A tryptophan sits partway along a helix of an ABM domain-containing protein from Phaeobacter, its broad ring surrounded in sequence by small residues and charged ones. That mixture of greasy and polar chemistry was the target for a series of nanobody variants. All the structures and binding effects described here were computed, and they would need confirming by experiment.

Target sequence: MTHTPEKEAVIVTVKAVPSLFDELAAATQAMMPETREFPGCIEAHLLLAPEREEMVIFQIWESSEAQSAYLTWRAERGDFERLGELIHDEQIFRTYTLG

Starting nanobody: QVQLQESGGGLVQPGGSLRLSCAASGFTFSDYPISWVRQAPGEGREWVSPISSSDSFTYYADSVKGRFTIARDNVKNTLYLLMDSLKSDDTAVYYCARVDLSDRRNLFKPPKIVWGQGTQVTVSS

Computed backbone of the complex, before any changes:
């Protein structure tokens, strides 16, 4: 029986340090082309609510393995770590299967 | 204790081929993605290629795409890098690395990485 990997959605809710929202948003936007081109990425979107210093990273992946490889790649490069000084509090990271 | 041990480096002529190995111990190898990373003299680290835990997914840096192939053997707990069409620019210490993603709810903190000791690859005529 052929097993087809289940697609995985990722929602990351991020609060910016109040005066640094534009910088956070711009830096995150600069990462999006590489995310969209990473193997297994179906969709990647950045949702912005500047009035409350909030952005949401929304992604859909072909499989949890593709998503895990993407996070590993970003972590190895320190890409999210470099943004750590721009965020307020811990981010909220959630994964979902597509219904 | 988590350990990664690289081997297979050496001196090779331009255009040559080499196969690097990384032996893993102290953890369930098949549960983790693993990566090859290289560092040339006087330069920063370049992340060459990760491979997923099931080996169904890989990614390659543009500098090596089409010439290098990453593979894993989950029975032998070994990661491989098959290097073809080697150039002088490929001269570097090659490391395998396991990134601990167990703390992923804190993506914006420094990741915990287990590094191997490295194996030297030298490409010269």
């Amino acid at each position: 029986m052929t097993h087809t990997p289940e697609k995985e959605a990722v929602i990351v809710t991020v609060k910016a340090v109040p005066s640094l929202f534009d910088e956070l948003a711009a830096a995150t936007q600069a990462m999006m082309p590489e995310t969209r081109e990473f193997p297994g990425c179906i969709e990647a979107h950045l949702l912005l609510a500047p009035e409350r210093e909030e952005m949401v990273i929304f992604q859909i992946w072909e499989s949890s393995e593709a998503q895990s490889a993407y996070l590993t790649w970003r972590a190895e490069r320190g890409d999210f770590e470099r943004l750590g000084e721009l965020i307020h509090d811990e981010q909220i990271f959630r994964t979902y299967t597509l219904g | 204790q988590v350990q990664l041990q690289e081997s297979g480096g050496g001196l090779v002529q331009p255009g040559g081929s080499l196969r690097l190995s990384c032996a893993a111990s102290g953890f369930t190898f098949s549960d983790y993605p693993i990566s090859w990373v290289r560092q040339a003299p006087g330069e920063g680290r370049e992340w060459v290629s990760p491979i997923s835990s099931s080996d169904s997914f890989t990614y390659y840096a543009d500098s090596v795409k089409g010439r290098f192939t990453i593979a894993r053997d989950n029975v032998k707990n070994t990661l491989y890098l098959l290097m073809d069409s080697l150039k002088s620019d490929d001269t570097a210490v090659y490391y395998c690395a396991r990134v601990d993603l167990s703390d992923r709810r804190n993506l914006f903190k420094p990741p915990k990485i287990v590094w191997g000791q490295g194996t030297q690859v030298t490409v010269s005529s």

Residues are numbered sequentially along each chain, without an antibody numbering scheme. Every mutation was made in the nanobody, on the best design so far, and fell in one of its binding loops: CDR1, CDR2 or CDR3.

## Design 1: position 105

The first mutation changed arginine 105 to glycine in CDR3. The starting nanobody could not be placed reliably on the target, so the arginine had no known partners. This design was predicted to bind more weakly and was set aside. Its placement was also uncertain, leaving lost charge or a floppier loop as guesses at the cause.

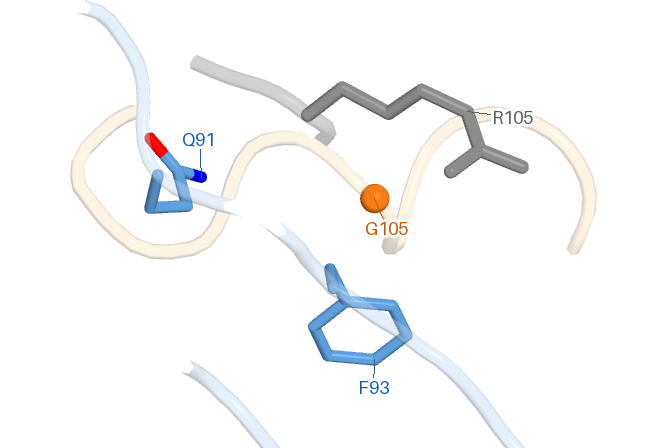
Arginine 105 to glycine, with the old side chain in gray, the new residue in orange and target residues Gln91 and Phe93 in blue. Only one of the repeated predictions is pictured each time, with dashes for its possible hydrogen bonds; the text follows the consensus of the predictions, so the two can differ.

## Design 2: position 57

In CDR2, phenylalanine 57 to leucine replaced an aromatic ring, its contacts unknown, with a smaller branched side chain. Predicted binding stayed about the same, and the starting design remained the best so far. No dependable binding arrangement emerged.

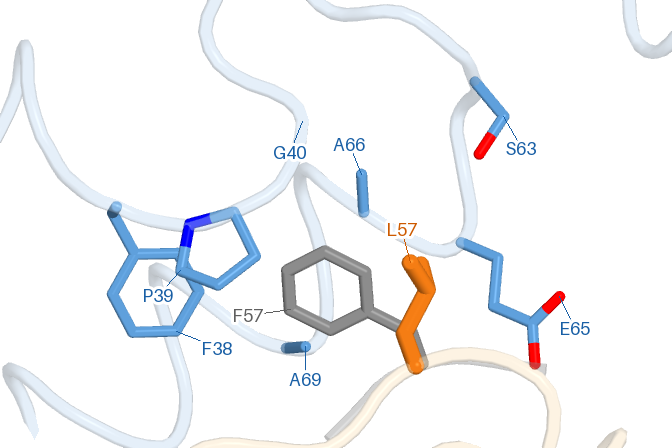
Phenylalanine 57 to leucine, near target residues Phe38, Pro39, Glu65 and Ala66.

## Design 3: position 57

Changing phenylalanine 57 to tyrosine kept the ring and added a hydroxyl. The nanobody was predicted to bind more tightly, making this the best design so far.

It now had a well-defined position on the target. Tyr57 lay against the target's Pro39, Glu65 and Ala66 and hydrogen-bonded to its Glu62. The hydroxyl probably supplied an anchor that neither phenylalanine nor leucine could offer.

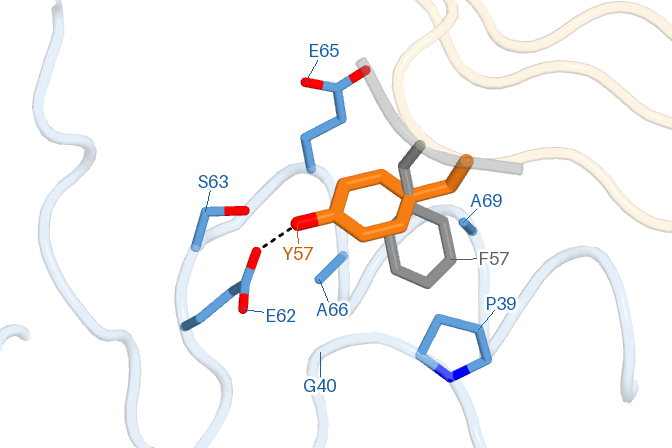
Phenylalanine 57 to tyrosine, with target residues Pro39, Glu62, Glu65 and Ala66.

## Design 4: position 108

Phenylalanine 108 to tyrosine made the same substitution in CDR3, where the ring sat among the target's Val14, Phe80, Leu83, Ile87 and Gln91. The prediction hardly moved, and phenylalanine stayed. Tyrosine kept those neighbors and added the target's Gly84, but its hydroxyl apparently found little to do in this mostly hydrophobic pocket.

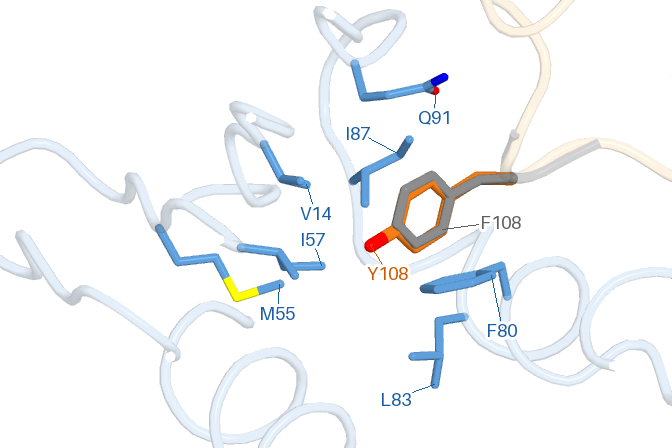
Phenylalanine 108 to tyrosine, among target residues Val14, Phe80, Leu83 and Ile87.

## Design 5: position 52

Serine 52 to arginine altered a small CDR2 residue that nestled against the target's Glu65 and hydrogen-bonded to it. The design was predicted to bind far more weakly and was dropped. It no longer had a reliable placement. Although arginine can pair with glutamate, there was probably too little room here for its long side chain.

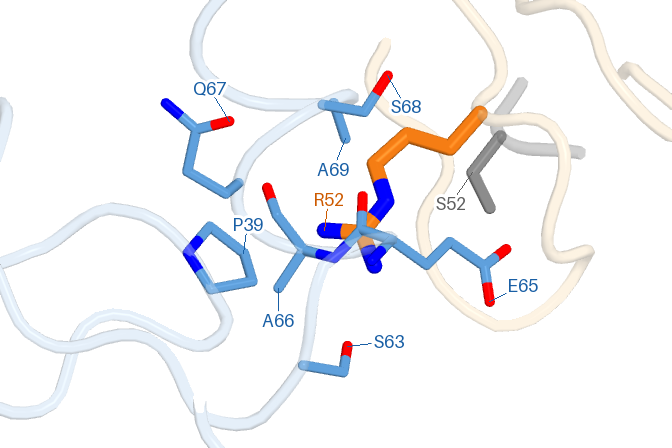
Serine 52 to arginine, laid onto the earlier design's pose near target residues Glu65, Ser68 and Ala69.

## Design 6: position 57

Next came tyrosine 57 to arginine, replacing the ring that touched the target's Pro39, Glu65 and Ala66 and the hydroxyl that reached its Glu62. Much weaker binding was predicted, so tyrosine stayed. The modelled complex again became uncertain, suggesting that positive charge could not stand in for a flat ring with a polar tip.

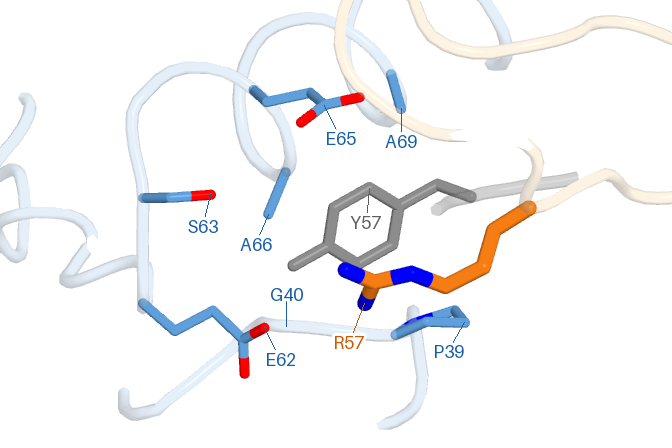
Tyrosine 57 to arginine, laid onto the earlier design's pose beside target residues Pro39, Glu62 and Glu65.

## Design 7: position 110

Proline 110 to glutamine changed a CDR3 residue that rested on the target's Glu81. This design was predicted to bind far more tightly and became the best so far.

Glutamine itself only grazed Glu81, but contacts shifted elsewhere. The nanobody's Pro33 and Leu101 met the target's Ser68, and its Val99 reached the target's Ala75. Meanwhile, Leu101 left the target's Thr72, Phe108 left its Val14, and the nanobody's Arg104 lost a backbone hydrogen bond to its partner on the target, Gln91. Removing proline's backbone constraint may have let the loop settle more comfortably along the helix.

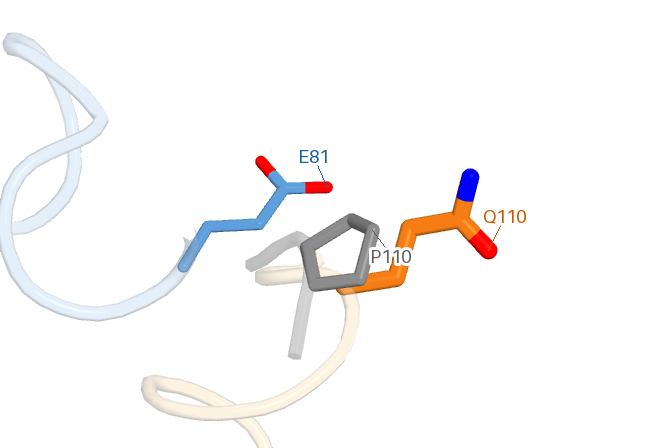
Proline 110 to glutamine, beside target residue Glu81.

## Design 8: position 33

In CDR1, proline 33 to leucine enlarged a residue lying against the target's Ser68, Ala69 and Thr72. The variant was predicted to bind more weakly and was not kept.

Leucine held on to Ala69 and Thr72 but lost Ser68. The nanobody's Pro50 came away from the target's Phe38 and Trp73, and its Ser52 lost the hydrogen bond to the target's Glu65. Framework residues Val37 and Trp47 gained contacts, so the added bulk may have tilted the nanobody at CDR2's expense.

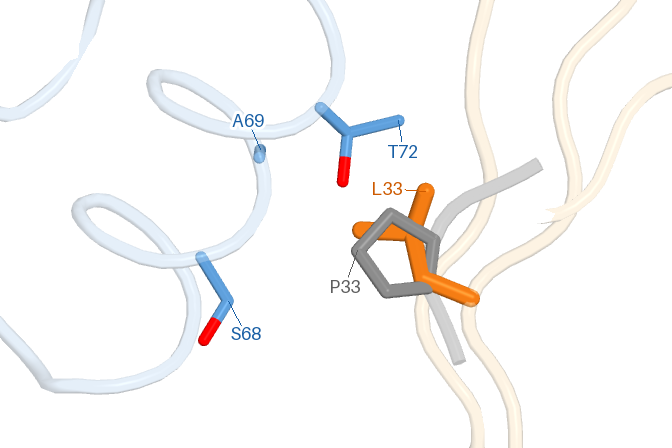
Proline 33 to leucine, with target residues Ser68, Ala69 and Thr72.

## Design 9: position 107

Leucine 107 to phenylalanine changed a CDR3 residue that touched the target's Leu71 and Phe80 and shared a backbone hydrogen bond with its Glu81. Predicted binding weakened sharply, and leucine was retained.

The ring additionally reached the target's Phe93, but the backbone bond disappeared. The nanobody's Leu101, Arg104 and Arg105 also lost their packing against the target's Ser68, Leu71 and Gln91, respectively. Fitting the larger side chain probably displaced the surrounding loop.

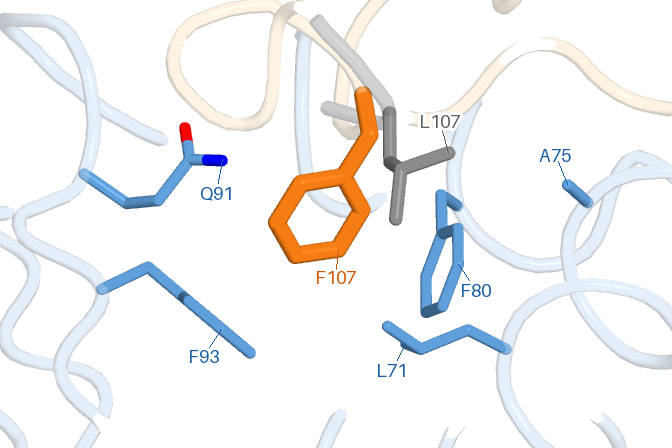
Leucine 107 to phenylalanine, among target residues Leu71, Phe80 and Phe93.

## Design 10: position 55

Aspartate 55 to glycine removed a CDR2 side chain that only brushed the target's Glu65. The result was predicted to bind much more tightly and took over as the best design so far.

Glycine made equally little contact, while the nanobody's Val37 replaced its Val99 against the target's Glu76. That exchange hardly explains the gain. Removing a negative charge near Glu65 may have eased repulsion, or glycine may have relaxed the turn.

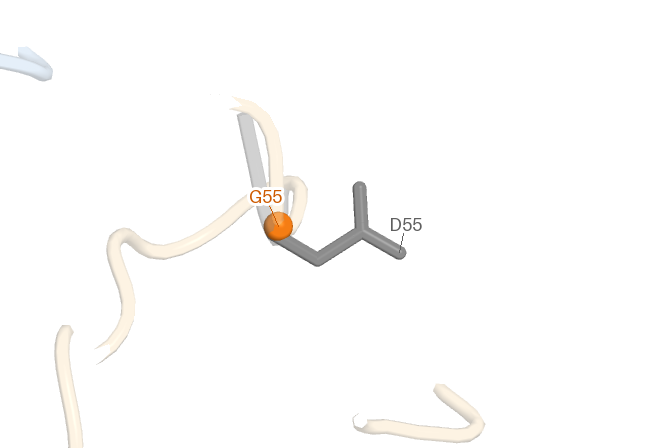
Aspartate 55 to glycine, with no target residue close enough to be drawn.

## Design 11: position 105

Arginine 105 to lysine swapped the positive partner in a salt bridge with the target's Glu90. The design was predicted to bind about as tightly, so arginine stayed. Lysine preserved the bridge and leaned on the target's Glu90 and Gln91. Together with the earlier glycine result, this suggested that the charge mattered more than which residue carried it.

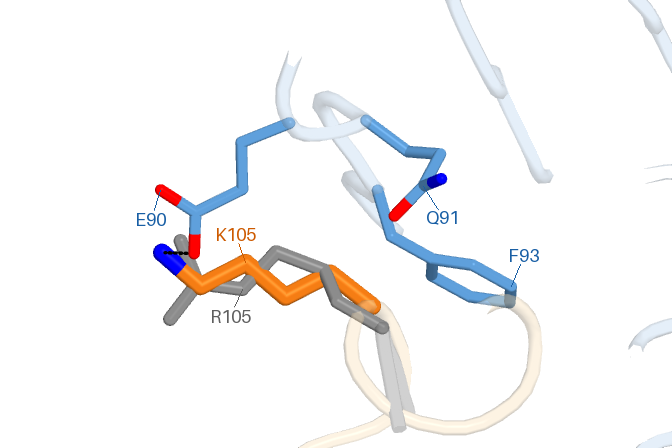
Arginine 105 to lysine, with target residues Glu90, Gln91 and Phe93.

## Design 12: position 50

At the start of CDR2, proline 50 to tyrosine replaced a compact residue tucked against the target's Phe38 and Trp73. The nanobody was predicted to bind far more weakly, and the mutation was discarded.

Tyrosine instead met the target's Ala69 and Thr72, while the nanobody's Pro33 lost both, along with the target's Ser68. The large ring seems to have pushed CDR1 off the helix, a cost that new contacts with the target's Glu76 and Gln91 did not repay.

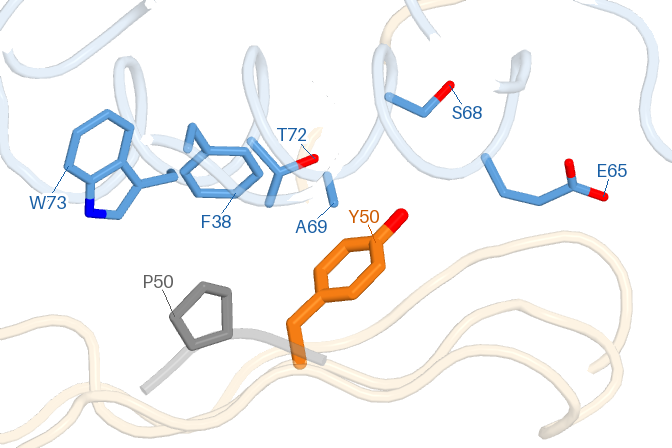
Proline 50 to tyrosine, near target residues Phe38, Ala69, Thr72 and Trp73.

## Design 13: position 108

Phenylalanine 108 to tyrosine returned, now alongside Gly55 and Gln110, with the old ring touching the target's Val12, Phe80, Leu83, Ile87 and Gln91. Predicted binding was again essentially unchanged, and phenylalanine remained. Tyrosine kept all those contacts except Val12 and still made no hydrogen bond to the target.

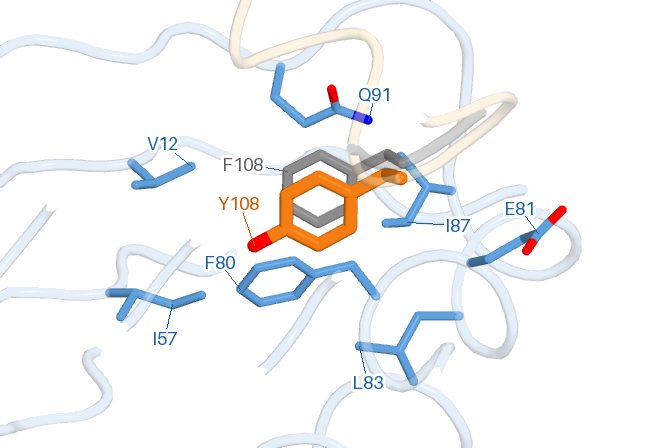
Phenylalanine 108 to tyrosine, among target residues Val12, Phe80, Leu83 and Ile87.

## Design 14: position 113

Isoleucine 113 to histidine altered a residue late in CDR3 that skimmed the target's Ala75 and Glu76. This design was predicted to bind more weakly and went no further. Histidine was just as peripheral, but the nanobody's Val37 and Leu101 lost touch with the target's Glu76 and Ser68, respectively. Isoleucine may have helped support the loop's shape.

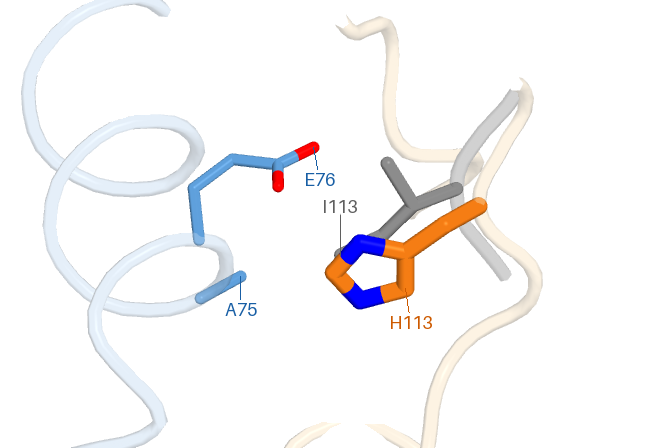
Isoleucine 113 to histidine, beside target residues Ala75 and Glu76.

## Design 15: position 53

Serine 53 to aspartate introduced a charge where the CDR2 backbone hydrogen-bonded to the target's Glu65. There was little difference in predicted binding, and serine was kept. The backbone bond survived, and aspartate pressed against Glu65, perhaps gaining enough contact to offset the repulsion between like charges.

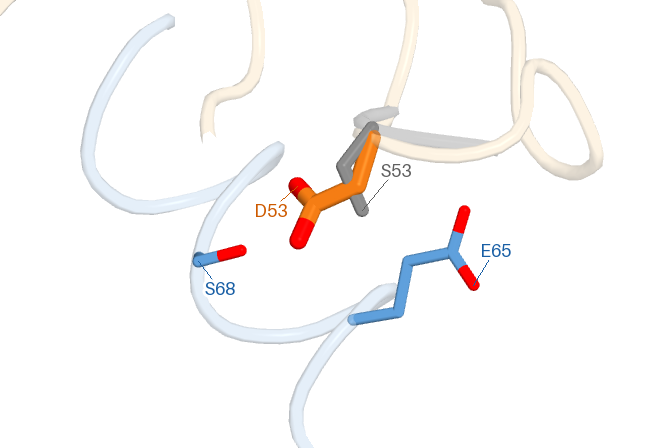
Serine 53 to aspartate, with target residues Glu65 and Ser68.

## Design 16: position 50

Proline 50 to isoleucine revisited the contact with the target's Phe38 and Trp73. The two designs were predicted to bind similarly, so proline stayed.

Isoleucine kept both aromatic partners and added the target's Ala69 and Thr72. Elsewhere, the nanobody's Val99 replaced Val37 against the target's Glu76, and its Leu101 left the target's Leu71. A medium-sized hydrophobic side chain apparently fitted where tyrosine had not.

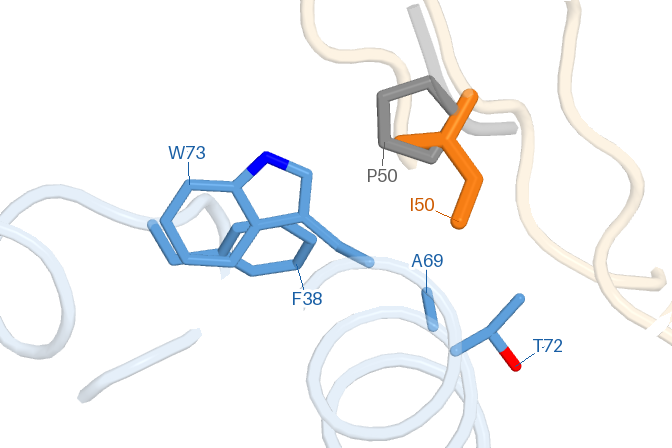
Proline 50 to isoleucine, among target residues Phe38, Ala69, Thr72 and Trp73.

## Design 17: position 109

Lysine 109 to tyrosine changed a CDR3 residue in only glancing contact with the target's Glu81. Far weaker binding was predicted, and the design was dropped. Tyrosine scarcely reached Glu81 either, and the nanobody's Val99 took Val37's place at the target's Glu76. These contacts did not account for so large a loss.

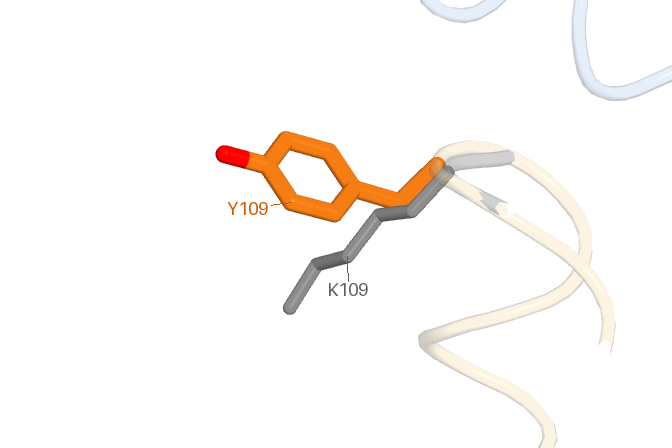
Lysine 109 to tyrosine, with no target residue near enough to appear.

## Design 18: position 109

Lysine 109 to asparagine put a small, neutral side chain at the same spot near the target's Glu81. Predicted binding held about level, and lysine stayed. Asparagine made no lasting target contact, while the nanobody's Pro111 gained one with the target's Ala75. The charge thus seemed dispensable, and tyrosine's cost may have come from its bulk or its effect on loop shape.

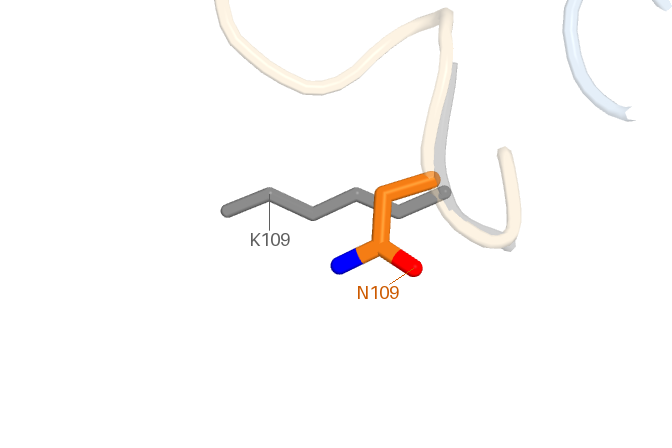
Lysine 109 to asparagine, with no target residue close enough to be shown.

## Design 19: position 108

Phenylalanine 108 to tryptophan enlarged the ring held among the target's Val12, Phe80, Leu83, Ile87 and Gln91. The design was predicted to bind about as tightly as before and was not carried forward. Tryptophan traded the target's Val12 for its Val14 and Ile57, and the nanobody's Lys109 reached the target's Ile87. The pocket seemed to accept extra bulk without rewarding it.

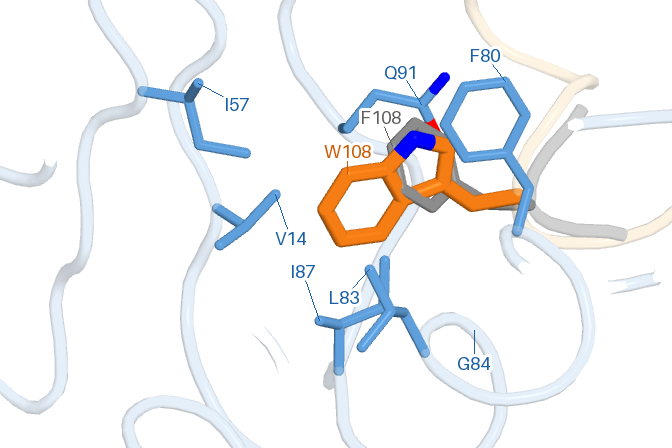
Phenylalanine 108 to tryptophan, among target residues Val14, Ile57, Phe80 and Ile87.

## What the predictions favor

The best design overall was design 10, which combined phenylalanine 57 to tyrosine, proline 110 to glutamine and aspartate 55 to glycine. It was predicted to bind far more tightly than the starting nanobody, with a confidently modelled interface.

Final nanobody: QVQLQESGGGLVQPGGSLRLSCAASGFTFSDYPISWVRQAPGEGREWVSPISSSGSYTYYADSVKGRFTIARDNVKNTLYLLMDSLKSDDTAVYYCARVDLSDRRNLFKQPKIVWGQGTQVTVSS

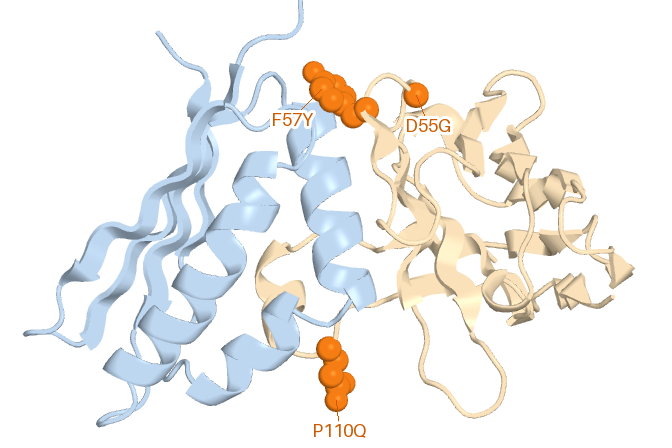
The whole final complex, with the target in pale blue, the nanobody in pale orange and the side chains that differ from the start as orange spheres.

Around the target's Glu62 and Glu65, the predictions favored neutral hydrogen-bond donors. The nanobody's Ser52, Ser53 and Ser54 held Glu65 through side chains and backbone, while its Tyr57 lay on the target's Pro39 and bonded to Glu62 and Ser63.

Along the target's helix, compact hydrophobic residues fared best at nanobody positions 33 and 50: proline at the first, proline or isoleucine at the second. The nanobody's Trp47, Pro50 and Tyr59 gathered around the target's Trp73, and its Ser35 hydrogen-bonded to the target's Glu76. In CDR3, the predictions favored leucine at 107 against the target's Leu71 and Phe80, accepted phenylalanine, tyrosine or tryptophan at 108, and supported a positive charge at 105 facing the target's Glu90.

The changes to avoid in the nanobody were arginine at 52 or 57, leucine at 33, glycine at 105, histidine at 113, and the aromatic rings tried at 50, 107 and 109. Loop positions that hardly touched the target also deserved attention, since the largest predicted gains came from glycine at 55 and glutamine at 110.